# An antibody Fv against an Actinomycetota polyketide cyclase family protein

The target was an Actinomycetota protein of the polyketide cyclase / dehydrase and lipid transport family: MEKIRAEIVDTGIELFYKTQLDIKAPAKVIFDLIADPKNHQKIDGSGMLKGELKAPDRLYLGASFGMKMKYVIPYIIKNHVVEFEENKSLAWRHLMHNVWRYELVELDPRTTRVIQTWDGRKARSKWWVSDSYQWVPRAMAKTLVRLKEMAEKQVS

The starting binder was an antibody Fv: VH: EVQLVQSGAEVKKPGASVKVSCKASGYTDDDGPTHWVRQAPGQGLEWIGGINVAYVKRVYRRKFQGRVTMTADTSTSTVYMELSSLRSEDTAVYYCARAGEVPGFLVWGQGTLVTVSS VL: DVQVTQSPSSLSASVGDRVTITCRSSQSLLDDDGNNYLSWYLHKPGKAPQLLIYEASNRASGVPDRFSGSGSGTDFTLTISSLQPEDFATYYCMQDLQLPLTFGQGTKVEIK

Co-folded model of the target and the binder:
Amino acid sequence: MEKIRAEIVDTGIELFYKTQLDIKAPAKVIFDLIADPKNHQKIDGSGMLKGELKAPDRLYLGASFGMKMKYVIPYIIKNHVVEFEENKSLAWRHLMHNVWRYELVELDPRTTRVIQTWDGRKARSKWWVSDSYQWVPRAMAKTLVRLKEMAEKQVS
Amino acid sequence: EVQLVQSGAEVKKPGASVKVSCKASGYTDDDGPTHWVRQAPGQGLEWIGGINVAYVKRVYRRKFQGRVTMTADTSTSTVYMELSSLRSEDTAVYYCARAGEVPGFLVWGQGTLVTVSS
Amino acid sequence: DVQVTQSPSSLSASVGDRVTITCRSSQSLLDDDGNNYLSWYLHKPGKAPQLLIYEASNRASGVPDRFSGSGSGTDFTLTISSLQPEDFATYYCMQDLQLPLTFGQGTKVEIK
């Protein structure tokens, strides 16, 4: 059985993590999966995301959507879409200003390079996220693999 | 919009413990840290510590380490601060405050007077 | 620990006066992101503190224009351009760049 792995890209920058994976699907297929909040739990590589709450059927610039989370105890966070460029990029932040971002680069009509970043450089009170290096890159890498599996299944 | 409502005043003897609650009223998420600040009579403001549920983190000023515990009950939107081994110098008004999208403490509880006397 | 020291400790002023309070930090509060991690609060007896200024120079929502903050690095100033009756209070600066979070000792503004 072939083990598919996303690339964890060394940015050389604290609190800024990047992963990427080439997915054999058009950008539209991948973007539509990410733009539907119901898919977020299905692709989540952290194991912390337990569902959406008060989310629209499809994200848009300025949309708010809640996430039901569990790490040690259950909790709820609220996200705000801060970047939305159809089939190219989608980003959201929560209260502490951490930004989750997808960037899609269509290499050809059937293959898209998906770049996911987590940006904590503008986090207020960085002590709350100081240990993010221990888990965020691996969670993102797992998320990209699950996204690849879901997107390629849709086009096969 | 968001209000913080604290538990009522307490009178304690030296060596006892006190647990002060801070409930967010109105509609709120579990986002953002809650901090505790006190003011003893004739003194300035003193930061005690804070808790951020989203990252399961607690930070305490060193002088309170070992005597303070901060906890949360997300089902009731309530944060607690417990201070043990009370001394007379712990007599103060205790405030909870929320940090939000801006770095300052924008929303404060009304304060809880804790009096420690023999 | 980062120490922040206010000057003066107290002052007397009349309604309409321009009031200036300074806050000096033992270390730079300017982070690599270009922000100064210094805020100003107003505190009256029997009331909770009120945020006036965050990031050295930004007024919090609902704070009157007569309040302004300036400075960078280690030296910061709160200015009240025309003192009003409700402004007689104790003012605190606070740094939140590093743990522990620390307040200045306070500046009491009293009626002359």
């Amino acid at each position: 059985m072939e083990k598919i792995r996303a690339e964890i890209v060394d940015t050389g920058i604290e609190l800024f993590y990047k992963t990427q994976l080439d997915i054999k699907a058009p950008a539209k297929v991948i973007f539509d999966l990410i733009a539907d909040p119901k898919n977020h739990q299905k692709i989540d590589g952290s194991g912390m995301l337990k569902g959406e709450l008060k989310a629209p059927d499809r994200l848009y610039l300025g949309a708010s959507f809640g996430m039901k989370m569990k790490y040690v105890i259950p909790y709820i966070i609220k996200n705000h879409v801060v970047e939305f460029e159809e089939n190219k990029s989608l980003a959201w932040r929560h209260l502490m200003h951490n930004v989750w971002r997808y960037e899609l680069v269509e290499l050809d009509p059937r293959t898209t390079r998906v770049i996911q970043t987590w940006d904590g450089r503008k986090a207020r009170s960085k002590w709350w996220v100081s240990d993010s290096y221990q888990w965020v890159p691996r969670a993102m890498a797992k998320t990209l693999v699950r996204l690849k599996e879901m997107a390629e299944k849709q086009v096969s | 919009e968001v209000q913080l409502v604290q538990s009522g005043a307490e009178v304690k003897k030296p060596g006892a413990s006190v647990k002060v609650s801070c409930k967010a009223s109105g509609y709120t998420d579990d986002d953002g840290p809650t901090h505790w600040v006190r003011q003893a009579p004739g003194q300035g403001l003193e930061w005690i510590g804070g808790i951020n549920v989203a990252y399961v983190k607690r930070v305490y000023r060193r002088k309170f380490q070992g005597r303070v515990t901060m906890t949360a009950d997300t089902s009731t939107s309530t944060v607690y601060m417990e201070l043990s081994s009370l001394r007379s110098e712990d007599t103060a008004v205790y405030y909870c405050a929320r940090a939000g999208e801006v770095p300052g403490f924008l929303v404060w509880g009304q304060g809880t007077l804790v009096t420690v006397s023999s | 620990d980062v120490q922040v020291t206010q000057s003066p400790s107290s002052l007397s002023a009349s309604v309409g006066d321009r009031v200036t309070i300074t806050c000096r930090s033992s270390q730079s509060l300017l982070d690599d992101d270009g922000n100064n991690y210094l805020s100003w609060y107003l505190h009256k007896p029997g009331k909770a503190p009120q945020l006036l200024i965050y990031e050295a120079s930004n007024r919090a929502s609902g704070v009157p224009d007569r309040f302004s903050g300036s400075g960078s690095g280690t030296d910061f100033t709160l200015t009240i351009s025309s003192l009003q009756p409700e402004d007689f209070a104790t003012y605190y600066c606070m740094q939140d760049l590093q743990l522990p979070l620390t307040f200045g000792q306070g500046t009491k503004v009293e009626i002359k």

The site combined a target strand running through Tyr75, Ile76 and Lys78, a patch around Leu95 and Met96, a basic loop carrying Lys122 and Arg124, and a helix displaying Trp127 and Trp128. Binder residues are labelled heavy or light and numbered sequentially along each chain. A structure prediction model produced all the structures and binding outcomes described here, and none was measured. Each design was built on, and compared with, the best one so far, called the parent.

## The tryptophan pair and the Tyr75 strand

The first design changed heavy Asn52 to Leu, light Leu97 to Ala and light Leu99 to Thr. By the model, it was less likely to bind than the parent. Heavy Asn52, in CDR-H2, had rested against target Trp128, while in CDR-L3 light Leu99 had covered target Trp127 and light Leu97 had grazed it. The variant could not be placed reliably, so its contacts were unknown, and this design alone could not apportion blame.

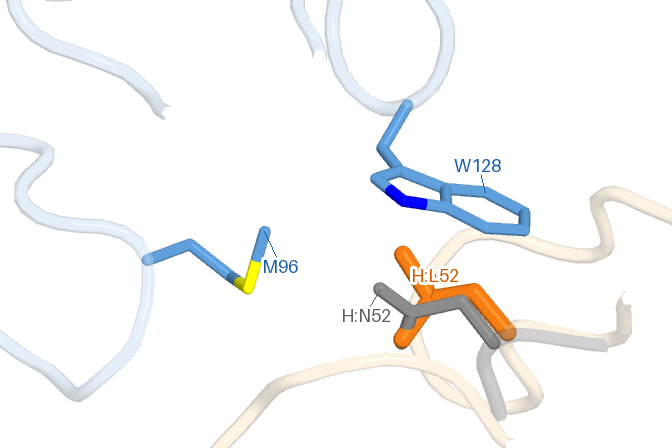
Heavy Asn52 to Leu, overlaid on the parent's pose near target Met96 and Trp128, with the old side chain gray, the new one orange and target residues blue. Here and below, any dashes link polar atoms that lie close in one sampled model; the text goes by what most predictions agree on, which may be fewer bonds.

Changing heavy Asp30 to Ile, in CDR-H1, left the predicted chance of binding about the same, and the parent was retained. The aspartate had hydrogen bonded to the backbone of target Ile76, whereas isoleucine only brushed target Tyr75 and Ile76. Elsewhere, light Asp33 gained a salt bridge to target Lys122, light Asp31 lost its bridge to target Lys126, and heavy Lys57 lost its hydrogen bond to target Trp127. Aspartate therefore seemed dispensable here.

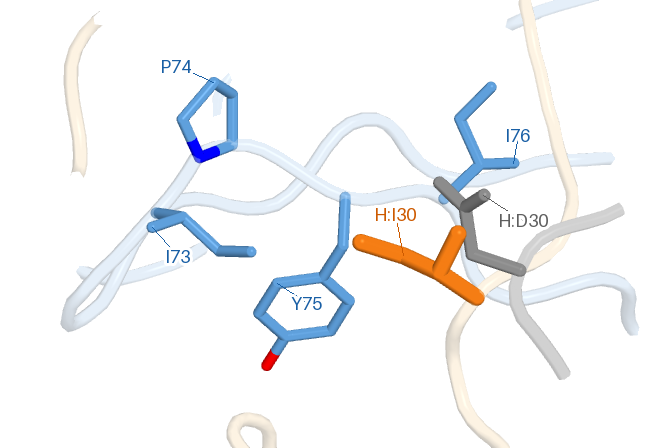
Heavy Asp30 to Ile, beside target Ile73, Pro74, Tyr75 and Ile76.

Heavy Asn52 to Leu was then tested alone. The model judged it less likely to bind. Where asparagine had lain against target Trp128, leucine gave no dependable pose. This mutation was thus harmful even without the light chain changes, perhaps because a branched, nonpolar side chain fitted poorly in the place of a polar amide.

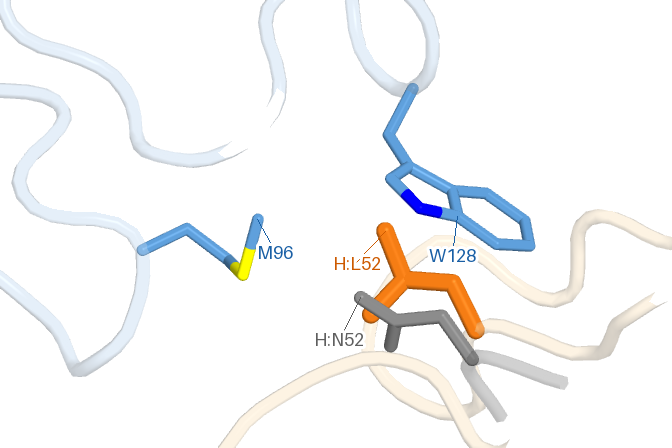
Heavy Asn52 to Leu, with target Met96 and Trp128.

With heavy Val56 changed to Asn, in CDR-H2, the Fv was far more likely to bind by the model, and this design became the parent. Both side chains lay against Tyr71 and Val72 in a target loop, so the contacts did not explain the gain. Asparagine tolerates backbone angles that beta-branched valine disfavors, and it may have eased the turn of the CDR.

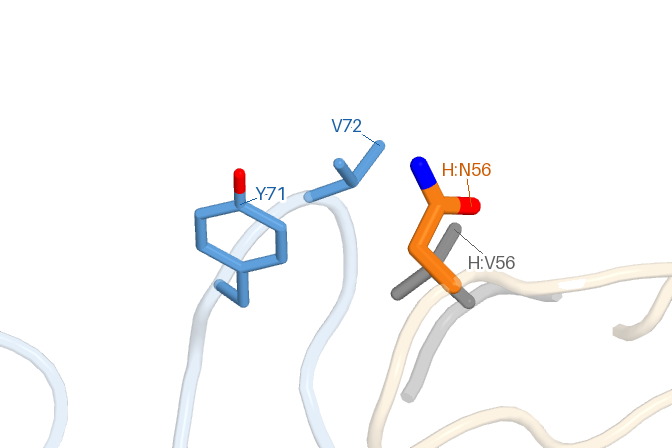
Heavy Val56 to Asn, next to target Tyr71 and Val72.

Heavy Gly50 to Lys, at the base of CDR-H2, made binding far less likely in the model and was dropped. Glycine had sat just within reach of target Trp128, and the lysine variant had no trustworthy placement. Because glycine lacks a side chain, it can occupy very tight spaces, and there may have been no room for a long, charged replacement.

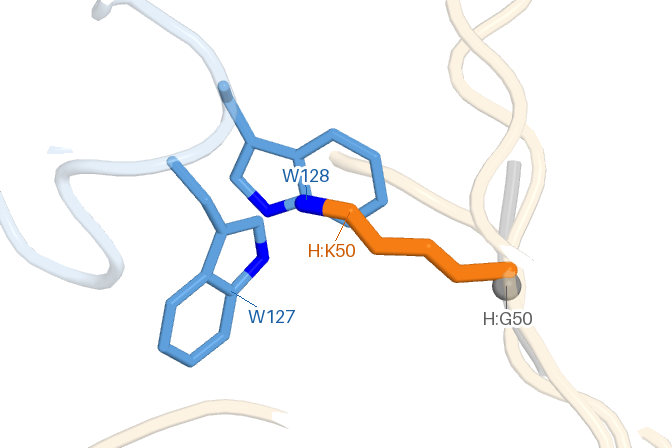
Heavy Gly50 to Lys, overlaid on the parent's pose near target Trp127 and Trp128.

## The basic loop and neighboring surfaces

The next design paired heavy Gly32 to Ala with light Asp33 to Asn. It was more likely to bind, by the model, and both mutations were carried forward. In CDR-H1, alanine skimmed target Leu95 just as glycine had, although it may have stiffened the loop. In CDR-L1, asparagine settled against target Lys122, which aspartate had scarcely reached. Either mutation, or both, could have supplied the benefit.

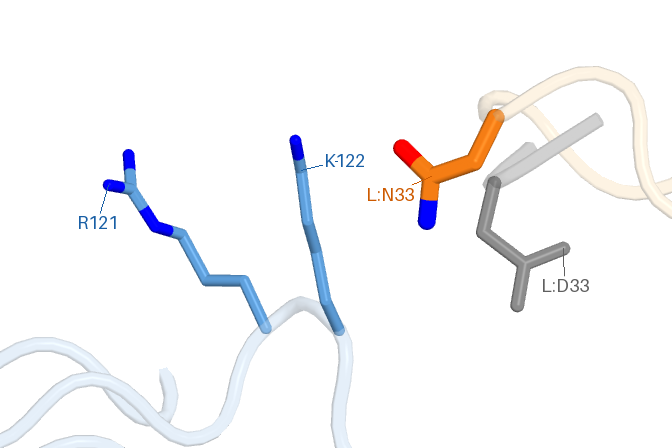
Light Asp33 to Asn, beside target Arg121 and Lys122.

Mutating heavy Ala54 to Val, in CDR-H2, lowered the modelled likelihood of binding, so alanine stayed. Alanine had both touched target Tyr75 and made a backbone hydrogen bond to it. Valine reached target Tyr75 and Ile77 but lacked that bond, suggesting that its extra bulk disturbed a close backbone approach worth more than the added nonpolar contact.

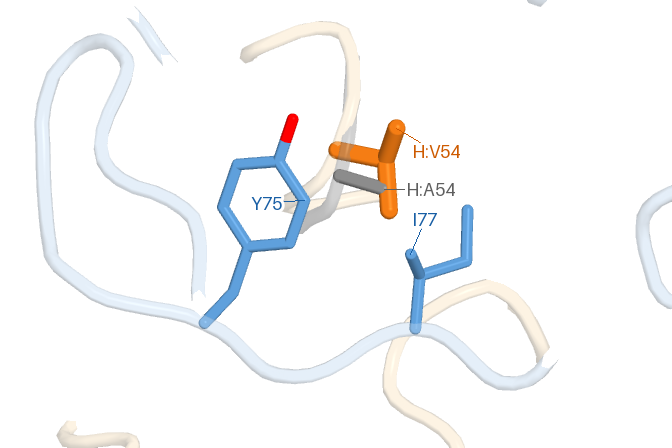
Heavy Ala54 to Val, with target Tyr75 and Ile77.

Heavy Gly50 to Leu came together with heavy Val102 to Ile, in CDR-H3. The model rated the pair far less likely to bind than the parent. The original residues had made only glancing contact, with target Trp128 and Arg124 respectively, and the variant's pose was uncertain. Crowding at heavy position 50 would fit both this result and the lysine one, although the isoleucine could also have contributed.

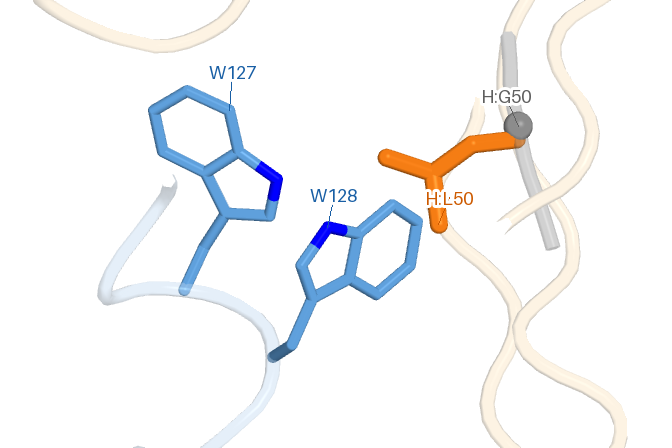
Heavy Gly50 to Leu, overlaid on the parent's pose near target Trp127 and Trp128.

Heavy Ala99 to Glu, in CDR-H3, raised the predicted likelihood of binding and was adopted into the parent. Alanine had made no lasting contact with the target, whereas glutamate formed a salt bridge with target Arg124. A longer side chain presenting a carboxylate to this positive loop plausibly explained the gain, which came even though heavy Val53 lost touch with target Ile73.

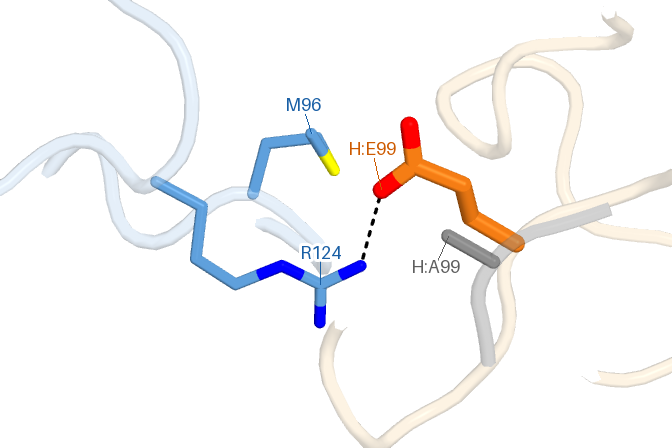
Heavy Ala99 to Glu, with target Met96 and Arg124.

Changing heavy Lys57 to Asn and heavy Gly100 to Glu gave a design far less likely to bind by the model, and neither was kept. The CDR-H2 lysine had lain along target Trp128, hydrogen bonded to target Ser130 and paired with the charge of target Asp131. The shorter, neutral asparagine bonded instead to the backbone of target Trp127 and Trp128. In CDR-H3, glycine's backbone hydrogen bond to target Arg124 gave way to a faint contact between glutamate and target Leu95. Either loss could have been costly.

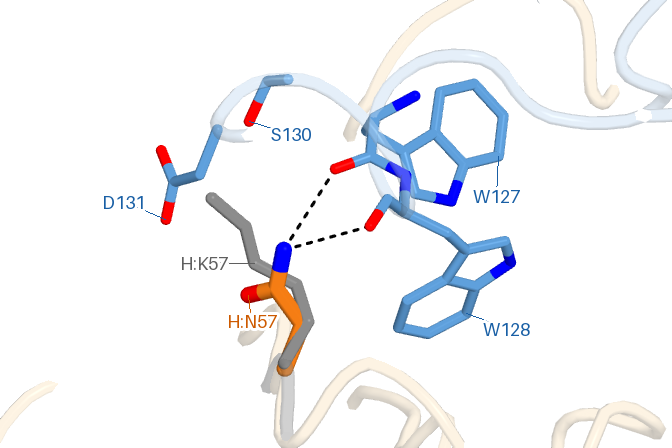
Heavy Lys57 to Asn, beside target Trp127, Trp128, Ser130 and Asp131.

## Around target Met96 and Lys78

Heavy Asn52 to Met was less likely to bind, according to the model, and the parent stood. Methionine kept the contact with target Trp128 and added target Met96, while heavy Val53 met target Ile73 and Tyr75. However, hydrogen bonds to the target backbone disappeared, from heavy Asp29 to target Lys78 and from heavy Asp31 to target Leu95 and Met96. Together with the leucine result, this suggested that bulkier nonpolar residues here upset the seating of the heavy loops.

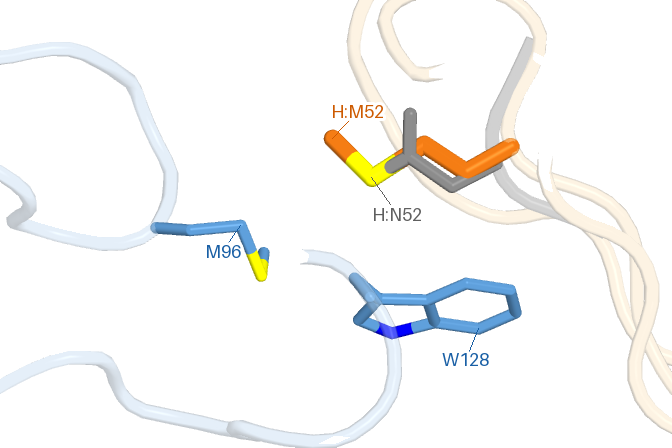
Heavy Asn52 to Met, with target Met96 and Trp128.

When heavy Pro33 was mutated to Met, in CDR-H1, the modelled chance of binding fell sharply, and proline was retained. Both residues pressed against target Met96 and Trp128, but with methionine the Fv moved on the target. Heavy Asp29, Asp30 and Asp31 lost hydrogen bonds to the backbone of target Lys78, Ile76 and Leu95, respectively. Proline's compact, rigid ring had probably helped hold the loop in register.

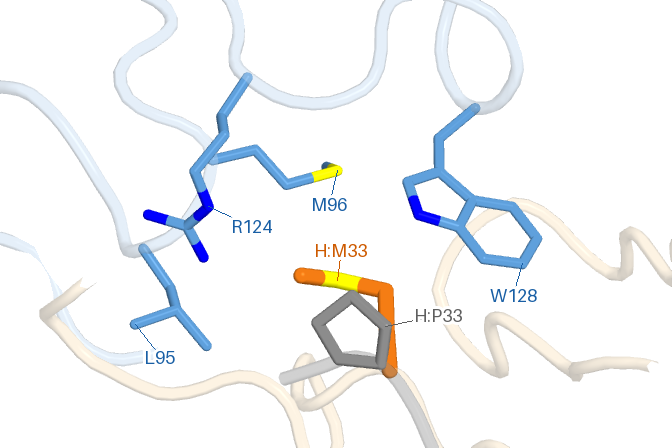
Heavy Pro33 to Met, among target Leu95, Met96, Arg124 and Trp128.

Heavy Asp29 to Lys reversed a charge in CDR-H1. The model found this design far less likely to bind, and it was set aside. Aspartate had leaned on target Lys78 and hydrogen bonded to its backbone, whereas lysine merely grazed target Ile76. Heavy Asp31 also lost its bonds to the target backbone, and new CDR-H2 contacts did not compensate. Lysine's ammonium group cannot accept a hydrogen bond, and target Lys78 may also have repelled it.

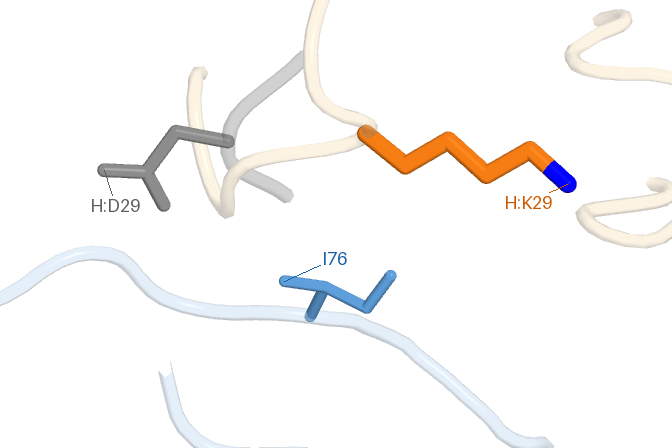
Heavy Asp29 to Lys near target Ile76, with the parent overlaid on the variant's pose.

Another CDR-H1 design combined heavy Tyr27 to Phe with heavy Pro33 to Asp. Binding was predicted to be far less likely than for the parent. Tyrosine had rested on target Ile76 and Lys78, but phenylalanine found no steady partner. Aspartate touched and hydrogen bonded to target Trp128 while giving up proline's contact with target Met96. Heavy Asp29, Asp31 and Tyr55 lost hydrogen bonds, although light Glu55 gained a salt bridge to target Arg124. Losing proline may again have mattered, but the mutations were not separated.

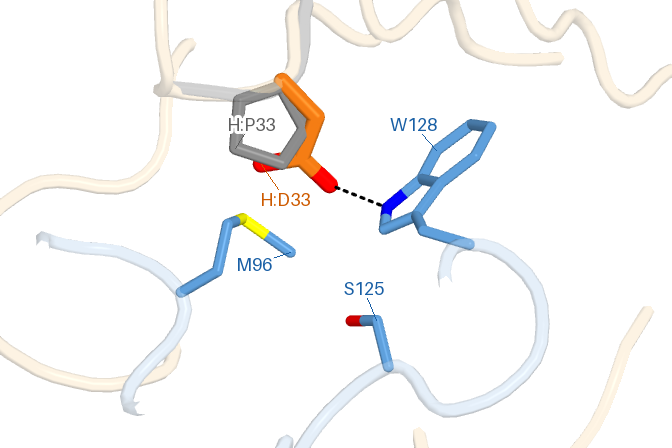
Heavy Pro33 to Asp, with target Met96, Ser125 and Trp128.

## The light chain edge and the Ile76 backbone

Light Asn33 to Ser, light Tyr37 to Glu and light Leu99 to Thr together left the Fv about as likely to bind, by the model, and were not adopted. Serine only brushed target Lys122, as asparagine did in this parent. Glutamate lost tyrosine's marginal contact with target Arg124, and threonine took over leucine's place against target Trp127. Light Asp32 gained a salt bridge to target Lys126, while heavy Glu101 lost its backbone bond to target Arg124. This edge appeared tolerant, though opposing effects could have cancelled.

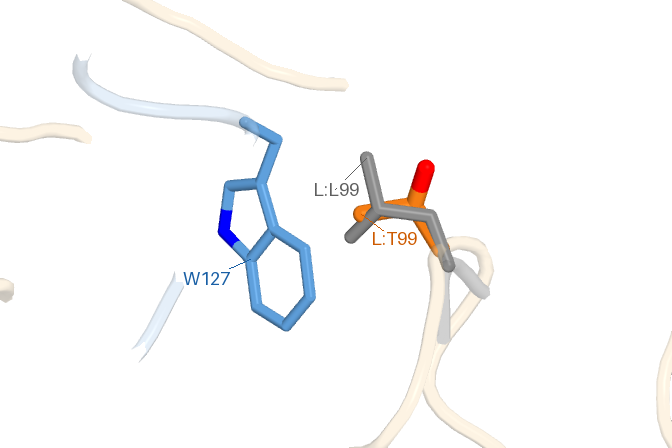
Light Leu99 to Thr, beside target Trp127.

Heavy Asp30 to His, heavy Asp31 to Ala and light Tyr37 to Thr were introduced together. By the model, this design was more likely to bind, and it became the parent. Histidine preserved aspartate's contact with target Tyr75 and its bonds to the backbone of target Ile76, and also packed against that isoleucine. Alanine stayed on target Ile77 but released target Leu95 and Met96, and threonine made no persistent contact where tyrosine had grazed target Arg124. Meanwhile, heavy Val53 reached target Ile73, heavy Tyr55 reached target Met96, and light Asp32 paired with target Lys126. Better packing may have outweighed the lost hydrogen bonds, but no single mutation could be credited.

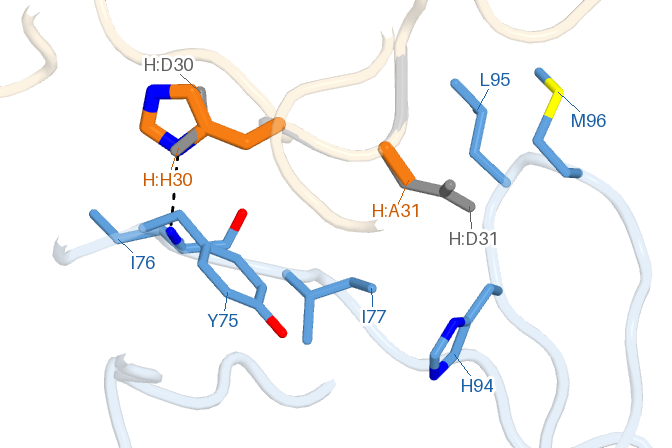
Heavy Asp31 to Ala and heavy Asp30 to His, with target Tyr75, Ile76, Ile77, His94, Leu95 and Met96.

Combining heavy His30 to Met, heavy Glu99 to Tyr and heavy Gly100 to Val made binding far less likely in the model, leaving the parent unchanged. Methionine kept the contact with target Tyr75, but at target Ile76 only the backbone-to-backbone bond survived. Tyrosine exchanged the salt bridge to target Arg124 for contact with target Met96, and valine lost glycine's backbone bond to that arginine. Heavy Glu101 also parted from target Arg93, and heavy Tyr55 lost its bond to target His94. Disruption of the polar CDR-H3 contacts was a plausible cause, though no mutation was isolated.

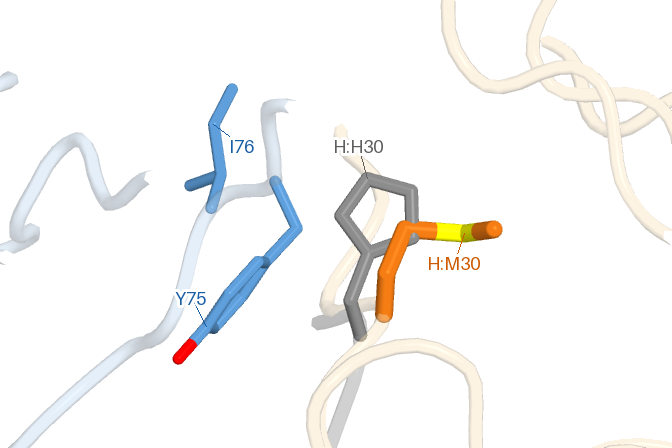
Heavy His30 to Met, beside target Tyr75 and Ile76.

## The whole interface

The best design carried heavy Asp30 to His, Asp31 to Ala, Gly32 to Ala, Val56 to Asn and Ala99 to Glu, along with light Asp33 to Asn and Tyr37 to Thr. By the model, it was far more likely to bind than the starting Fv, and its interface was predicted with confidence.

Its sequence was: VH: EVQLVQSGAEVKKPGASVKVSCKASGYTDHAAPTHWVRQAPGQGLEWIGGINVAYNKRVYRRKFQGRVTMTADTSTSTVYMELSSLRSEDTAVYYCAREGEVPGFLVWGQGTLVTVSS VL: DVQVTQSPSSLSASVGDRVTITCRSSQSLLDDNGNNTLSWYLHKPGKAPQLLIYEASNRASGVPDRFSGSGSGTDFTLTISSLQPEDFATYYCMQDLQLPLTFGQGTKVEIK

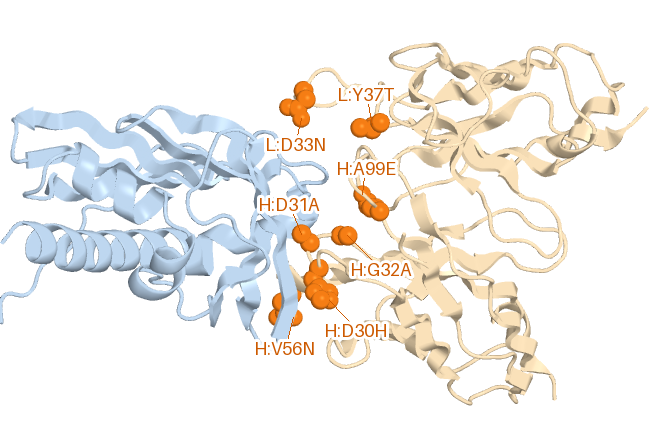
The whole final complex, with the target pale blue, the binder pale orange and side chains that differ from the start shown as orange spheres.

The predictions favored an interface carried mainly by the heavy chain. The clearest single gains came from asparagine at heavy 56, beside target Tyr71, and glutamate at heavy 99, facing target Arg124. Along the target strand, the favored arrangement offered hydrogen bonds and a close fit through an acidic heavy Asp29 and a small heavy Ala54, with heavy His30 and Ala31 supported only as part of a group. Around target Trp128, the model preferred a tiny heavy Gly50, a rigid heavy Pro33 and a polar heavy Asn52. The best design also kept heavy Tyr55 on the target helix, heavy Gly100 against target Arg124, and the charges of heavy Lys57 and Glu101 opposite target Asp131 and Arg93, although none of these was tested alone.

The predictions disfavored added bulk at heavy 50, 52 and 54, replacement of heavy Pro33, a positive charge at heavy 29, and combinations that removed heavy Gly100 along with a salt bridge. Extra nonpolar contact did not reliably make up for lost backbone hydrogen bonds, while the light chain edge appeared to leave more freedom.